# A minibinder against a Nostoc MpsC domain protein

The target is the Na+-translocating membrane potential-generating system MpsC domain-containing protein from an unclassified Nostoc.

Target sequence: MNLDIFIQELTETIKSGTEEGILKLIYFSDNAFEEFNNLGGGNVFKKMLVLPFISFKDKDLQVTISEVKLSESDRERFLKKLADKVQLECIANLTYQDKYTNISVSAPIGKIDDIYKLVFF

Starting binder sequence: NKRRRERNKRVRALIRAIRILLKFMREPSAFEQFWIDLLKAIIRLLDDIIDEFEEGGDGDDDEDEELLEELRELKEAVKELKEELVKRVERRQ

Modelled complex:
């Protein structure tokens, strides 16, 4: 799957606004999710990560791409938490604006085994 | 009465989960802008819940008043962390 196709799927899935669909776009570090579960957070952690995207439900959002702006040391330090297999590709910038609403969310896109995902760390 | 107890149970679980998330977010992250966006969404969620308690309450339930105060305190804690992360992002630029 190439990036343009992923961006199209991302846009359609976020516009549909289903929790299950949006969660499929997301890469979870197994360690972070397990740690949160052990503290009693369970599925609420997943619901929290979906929350910024739910604002776009049924809206004609725009998705634009920008480059990742990390120092090399910050990239190396923080990416160790992502199970060693994630390549950061770009930043997805999601926007929607009308007379009453102005929503903006930025999220990193990474590649894991040739599969694109939204990645969080 | 039953619906109020179920609501309060869900709200207590949410409060606990948000507190855990705030502790998790204290560690440095490469993409703190997404955490900022998430904290903004949490503030909106908390505002909606607070409004429901203020509009739907009968006024004299001690549990509802305790939850409402706890929600307000949590909202302030979320706002404070958001502002801290904004400063971190600005300092790195």
């Amino acid at each position: 799957m190439n990036l343009d196709i992923f961006i199209q799927e991302l846009t359609e899935t976020i516009k549909s606004g289903t929790e299950e669909g949006i969660l499929k776009l997301i890469y979870f570090s197994d360690n972070a999710f397990e740690e949160f579960n052990n503290l009693g957070g369970g599925n609420v952690f997943k619901k929290m990560l979906v929350l910024p995207f739910i604002s776009f439900k049924d809206k004609d959002l725009q998705v634009t791409i920008s480059e990742v702006k990390l120092s090399e040391s910050d990239r190396e330090r923080f990416l160790k938490k992502l199970a060693d297999k994630v390549q950061l590709e770009c930043i997805a910038n999601l926007t929607y604006q009308d007379k009453y609403t102005n929503i903006s969310v930025s999220a990193p896109i990474g590649k894991i085994d040739d599969i694109y995902k939204l990645v969080f760390f | 009465n039953k619906r109020r107890r179920e609501r309060n149970k869900r709200v207590r679980a949410l409060i606990r989960a948000i507190r855990i998330l705030l502790k998790f977010m204290r560690e440095p992250s490469a993409f703190e802008q997404f955490w900022i966006d998430l904290l903004k969404a949490i503030i909106r969620l908390l505002d909606d819940i607070i409004d429901e308690f203020e509009e739907g309450g009968d006024g004299d339930d001690d549990e509802d008043e305790e939850l409402l105060e706890e929600l307000r305190e949590l909202k302030e804690a979320v706002k404070e962390l958001k502002e801290e992360l904004v400063k971190r992002v600005e300092r790195r630029q």

All structures and outcomes here are predictions from a structural model, plausible but untested by experiment.

## P28N and W35R

The variant carrying P28N and W35R ranks better than the starting binder and becomes the incumbent. Loop residue 28 gives up a marginal contact with target K81. In helix 2, tryptophan lay against target L49 and F121, whereas arginine finds no lasting partner. Binder Q33 gains target S106, but the contacts do not readily explain the improvement.

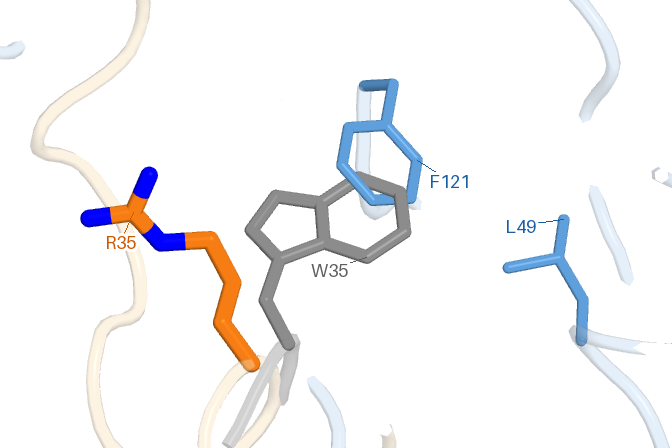
W35R beside target L49 and F121, with the old side chain gray, the new one orange and target residues blue. The close-ups each come from a single predicted structure, whose polar contacts are dashed; the discussion ignores those that don't recur across predictions.

## A17I and A41I

With A17I and A41I, the design ranks far worse than the incumbent, so both alanines stay. Position 17, in helix 1, still meets target V44, while position 41, in helix 2, leaves target L51 and P52 for S55. The binder shifts, and its I20 and L21 lose target L39 and F45, respectively. One or both isoleucines may be too bulky for the original fit.

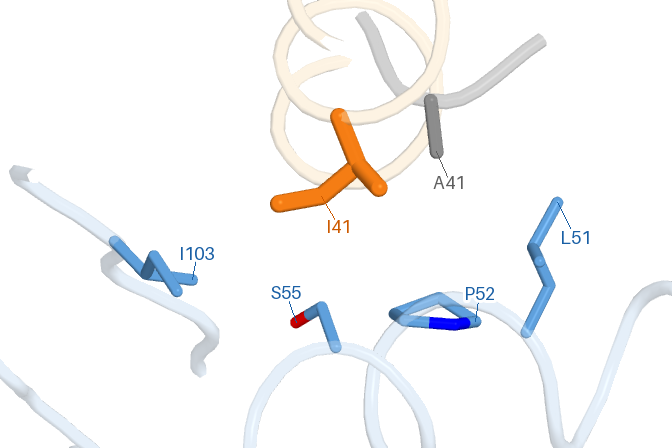
A41I with target L51, P52, S55 and I103.

## F24V and A41S

Combining F24V with A41S gives a variant that ranks worse and is set aside. Valine in helix 1 retains target F121 but no longer reaches F36; serine retains target L51 but not P52. Binder F34 also parts from target V105 and S106. Reduced nonpolar coverage is a plausible cause, though neither mutation is isolated.

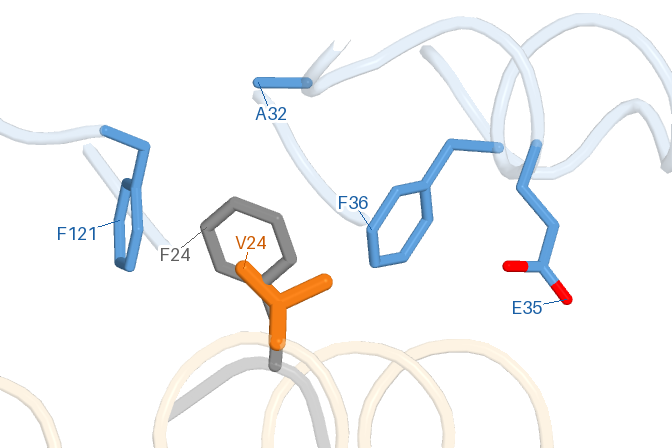
F24V among target A32, E35, F36 and F121.

## F31M and F34Y

The pair F31M and F34Y also ranks worse, and the incumbent stands. In the binder's loop, methionine keeps target L70, F78 and P108 but loses L88 and I91, which the phenyl ring reached. In helix 2, tyrosine hydrogen-bonds to the backbone of target L49 while giving up F53, V105 and S106. The new bond apparently cannot repay the lost packing.

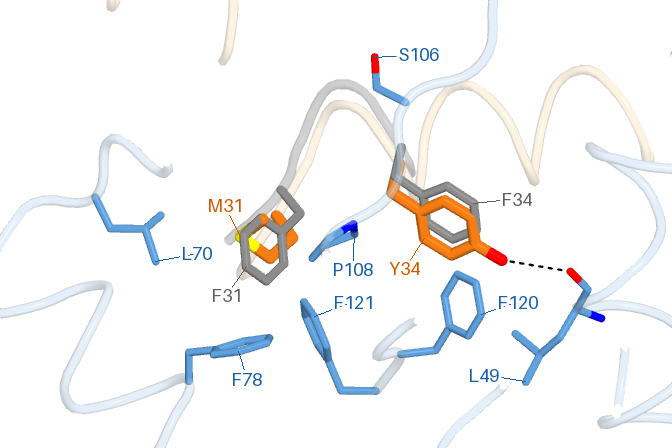
F34Y and F31M with target L49, L70, F78, S106, P108 and F120.

## I18L, F24Q and F34P

Together, I18L, F24Q and F34P rank far worse and are dropped. Leucine preserves the contact with target M48. Glutamine stays against target F36 and hydrogen-bonds to E35, but loses F121. Proline lies along target S106 to P108 and F121, abandoning P52, F53, V105 and F120. It lacks both the ring's reach and a backbone NH, so it may unsettle helix 2 as well.

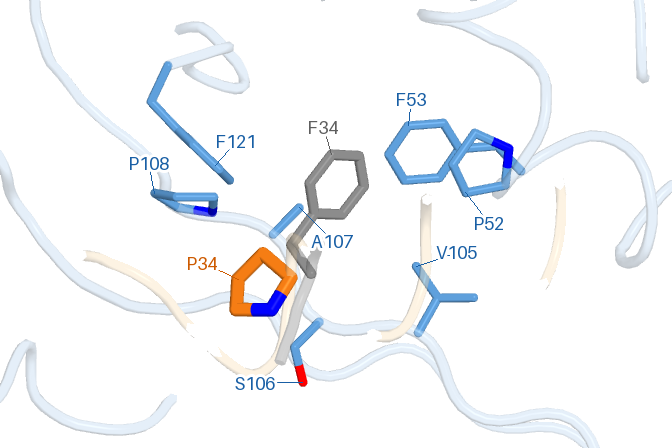
F34P near target P52, F53, V105 to P108 and F121.

## L14I and A30V

L14I with A30V ranks better, and both mutations carry forward. Position 14, in helix 1, only grazes target V44 and M48 with either side chain. In the loop, alanine met only target F78, while valine also reaches L70 and D74. Its added methyl groups seem the likelier source of the gain, although the pair is not separated.

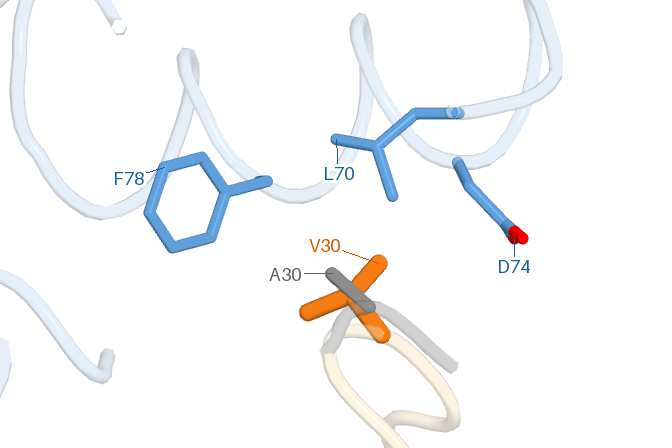
A30V against target L70, D74 and F78.

## I14E, F24L and L38H

The variant with I14E, F24L and L38H ranks better and takes over as incumbent. Glutamate rests against target M48, presumably through its methylene groups, and leucine exchanges target E35 and F36 for F121. In helix 2, histidine keeps target P52, adds F120 and hydrogen-bonds to the M48 backbone. A ring that both packs and donates a hydrogen bond may suit this site. Binder K23 also gains a salt bridge with target E35, so credit remains uncertain.

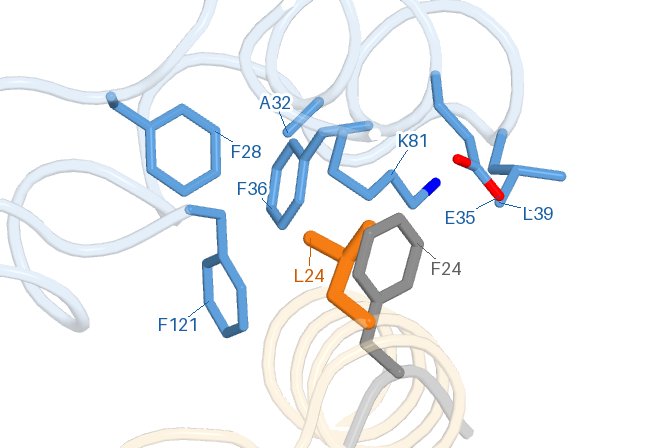
F24L surrounded by target F28, A32, E35, F36, L39, K81 and F121.

## R44T

On its own, R44T ranks worse, and arginine stays. This helix 2 residue only brushes target S55, and the shorter threonine has no stable partner. So small a contact explains little; threonine's lower helix propensity may contribute.

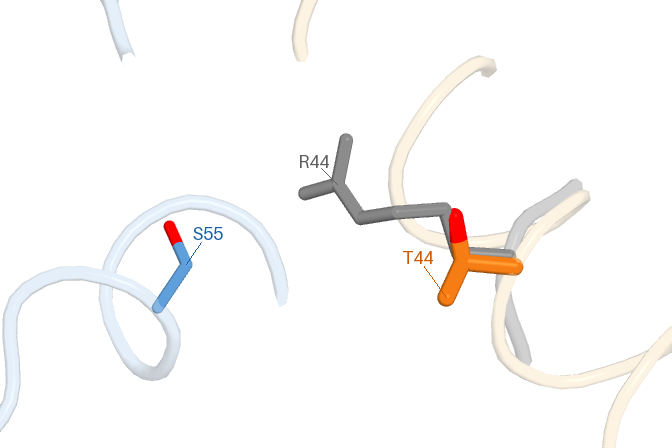
R44T near target S55.

## R4E, L22K and K40R

R4E, L22K and K40R leave the ranking about the same and are not adopted. None of these positions, the first two in helix 1 and the other in helix 2, holds a contact with the target before or after. Binder L21 picks up target F121 without evident benefit.

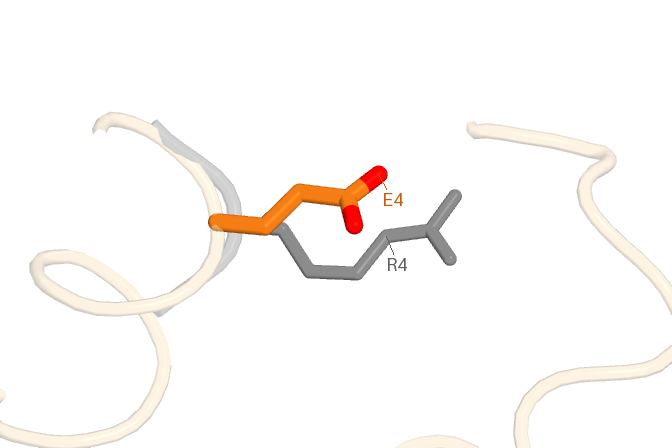
R4E, with no target residue close enough to draw.

## L21V, E27I and A41E

A variant bearing L21V, E27I and A41E ranks far worse and is discarded. Valine in helix 1 keeps target M48 and adds F45. Isoleucine at 27 removes a like-charge approach to target E35, but also a salt bridge with target K81. Glutamate at 41 brings a charge against nonpolar target L51 and P52. Both the lost bridge and the cost of desolvating a carboxylate could matter.

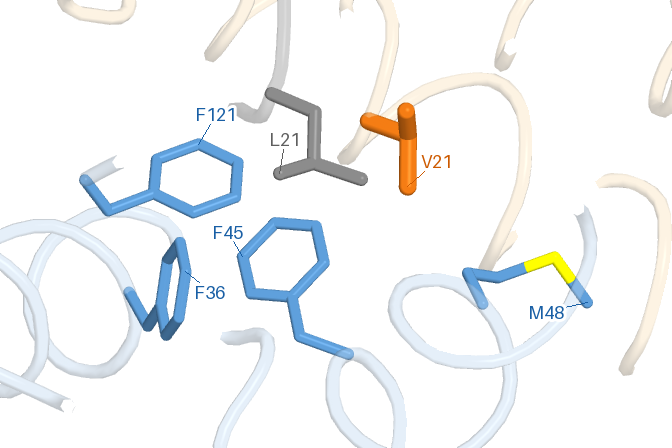
L21V with target F36, F45, M48 and F121.

## A17Y and F31M

When A17Y accompanies F31M, the design ranks far worse, and neither is kept. Alanine sat against target F36 and V44; tyrosine spreads over L39, V44 and F45 and hydrogen-bonds to the G41 backbone. Methionine loses target V68 and L88. Both variants with M31 lose L88, suggesting that phenylalanine fills this hydrophobic pocket better, though bulk at binder position 17 may also hurt.

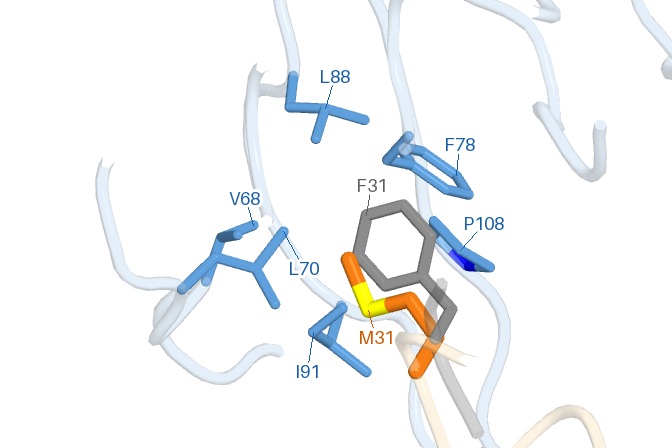
F31M among target V68, L70, F78, L88, I91 and P108.

## A13L

The single mutation A13L ranks better and joins the incumbent. From helix 1, alanine reached only target V44, whereas leucine also covers F36 and G41. The wider nonpolar contact appears to outweigh the loss of salt bridges from binder K23 and R92 to target E35 and D74.

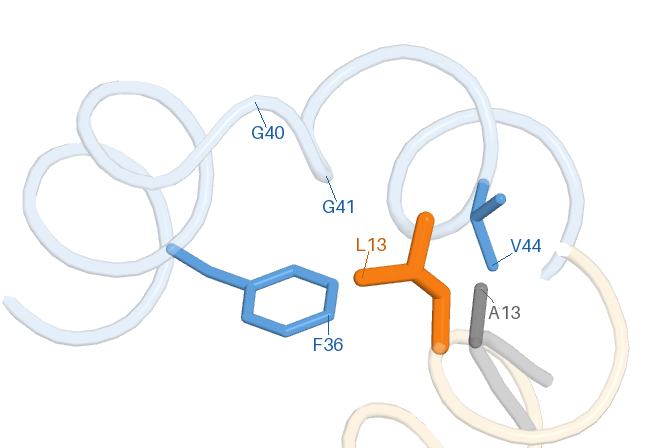
A13L beside target F36, G40, G41 and V44.

## L13I

L13I ranks worse, so leucine remains. Isoleucine, like the original alanine, meets only target V44, leaving F36 and G41. Because the two isomers are the same size, shape probably decides: leucine branches farther from the backbone, where its methyl groups can span this patch.

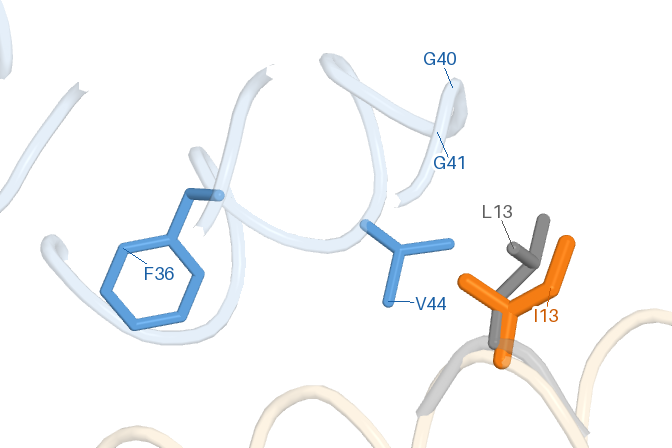
L13I beside target F36, G40, G41 and V44.

## L24N, F34M and H38F

Introducing L24N, F34M and H38F makes the design rank far worse, and the incumbent holds. Asparagine leaves target F28, D30 and F121 and merely skims A32 and K81. Methionine loses target F53, V105 and S106. Phenylalanine adds target L49 but cannot make histidine's hydrogen bond to the M48 backbone. Any of these losses could contribute.

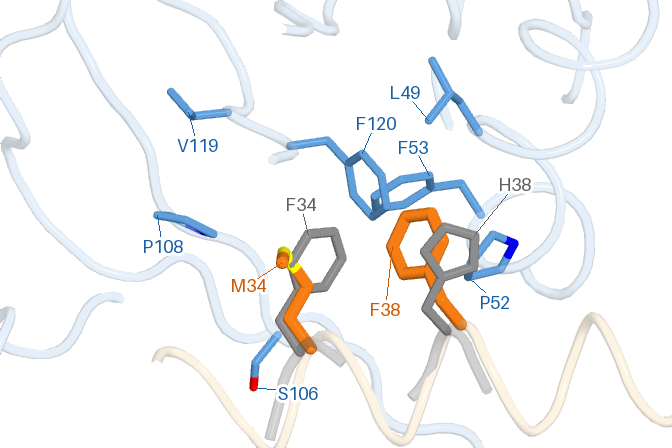
F34M and H38F with target L49, P52, F53, S106, P108, V119 and F120.

## F34T, R44E and V86E

The combination of F34T, R44E and V86E ranks worse and is not retained. Threonine hydrogen-bonds to both the side chain and backbone of target S106, but loses F53, V105 and A107. Neither binder position 44 nor position 86, in helix 3, engages the target before or after. Polar bonds again seem a poor trade for the phenyl ring, although the glutamates could act indirectly.

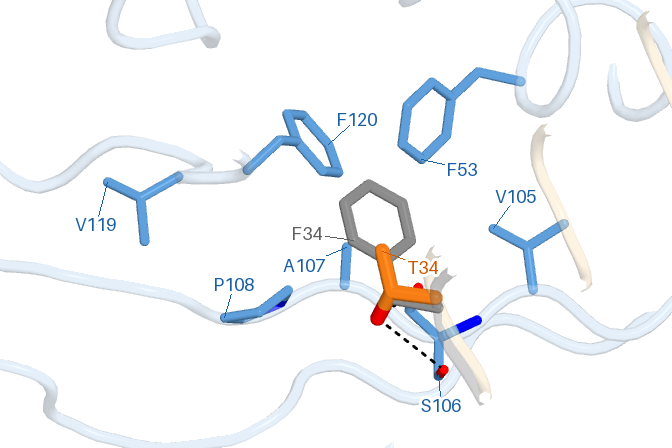
F34T near target F53, V105 to P108, V119 and F120.

## R35I

Alone, R35I ranks worse, and arginine is kept. In the incumbent, R35 lies along target F121 and hydrogen-bonds to the F120 backbone. Isoleucine has no side-chain donor and scarcely reaches F121. In this setting, the site appears to reward a long side chain with a polar tip.

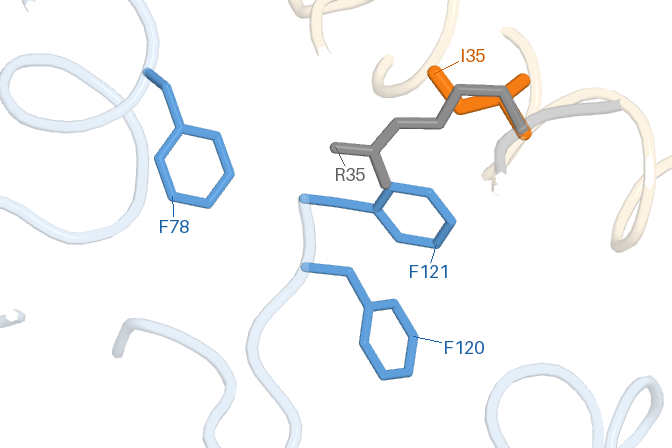
R35I with target F78, F120 and F121.

## The design with A13L, L14E, F24L, P28N, A30V, W35R and L38H

The best design overall carries these seven mutations. It ranks far better than the start, and its interface is predicted with confidence.

Final binder sequence: NKRRRERNKRVRLEIRAIRILLKLMRENSVFEQFRIDHLKAIIRLLDDIIDEFEEGGDGDDDEDEELLEELRELKEAVKELKEELVKRVERRQ

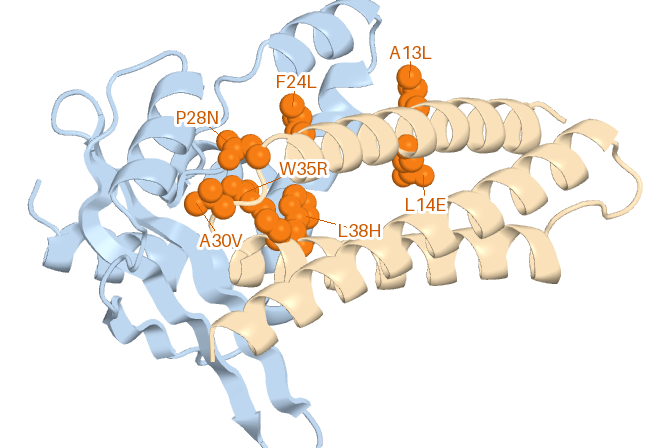
The whole final complex, with the target pale blue, the binder pale orange and side chains that differ from the start as orange spheres.

The predictions favor a largely nonpolar interface built around two binder phenylalanines. F31 occupies the pocket lined by target V68, L70, F78, L88, I91 and P108, with binder V30 alongside. F34 spans target F53, V105 to P108 and F120. Every variant replacing either ring ranks worse, though always with other mutations present. In helix 1, the favored residues are leucine at 13, over target F36, G41 and V44, and aliphatic side chains at 18, 20, 21 and 24.

Polar residues are favored where they meet the target backbone: binder R35 at F120, D37 at S106 and H38 at M48. Binder E14 adds a salt bridge to target K47.

The predictions argue against isoleucine at binder positions 13 and 35 and threonine at 44. Less directly, from combined mutations, they discourage enlarging the alanines at 17 and 41, putting a small or polar residue at 24, and trading the packing of F34 for hydrogen bonds.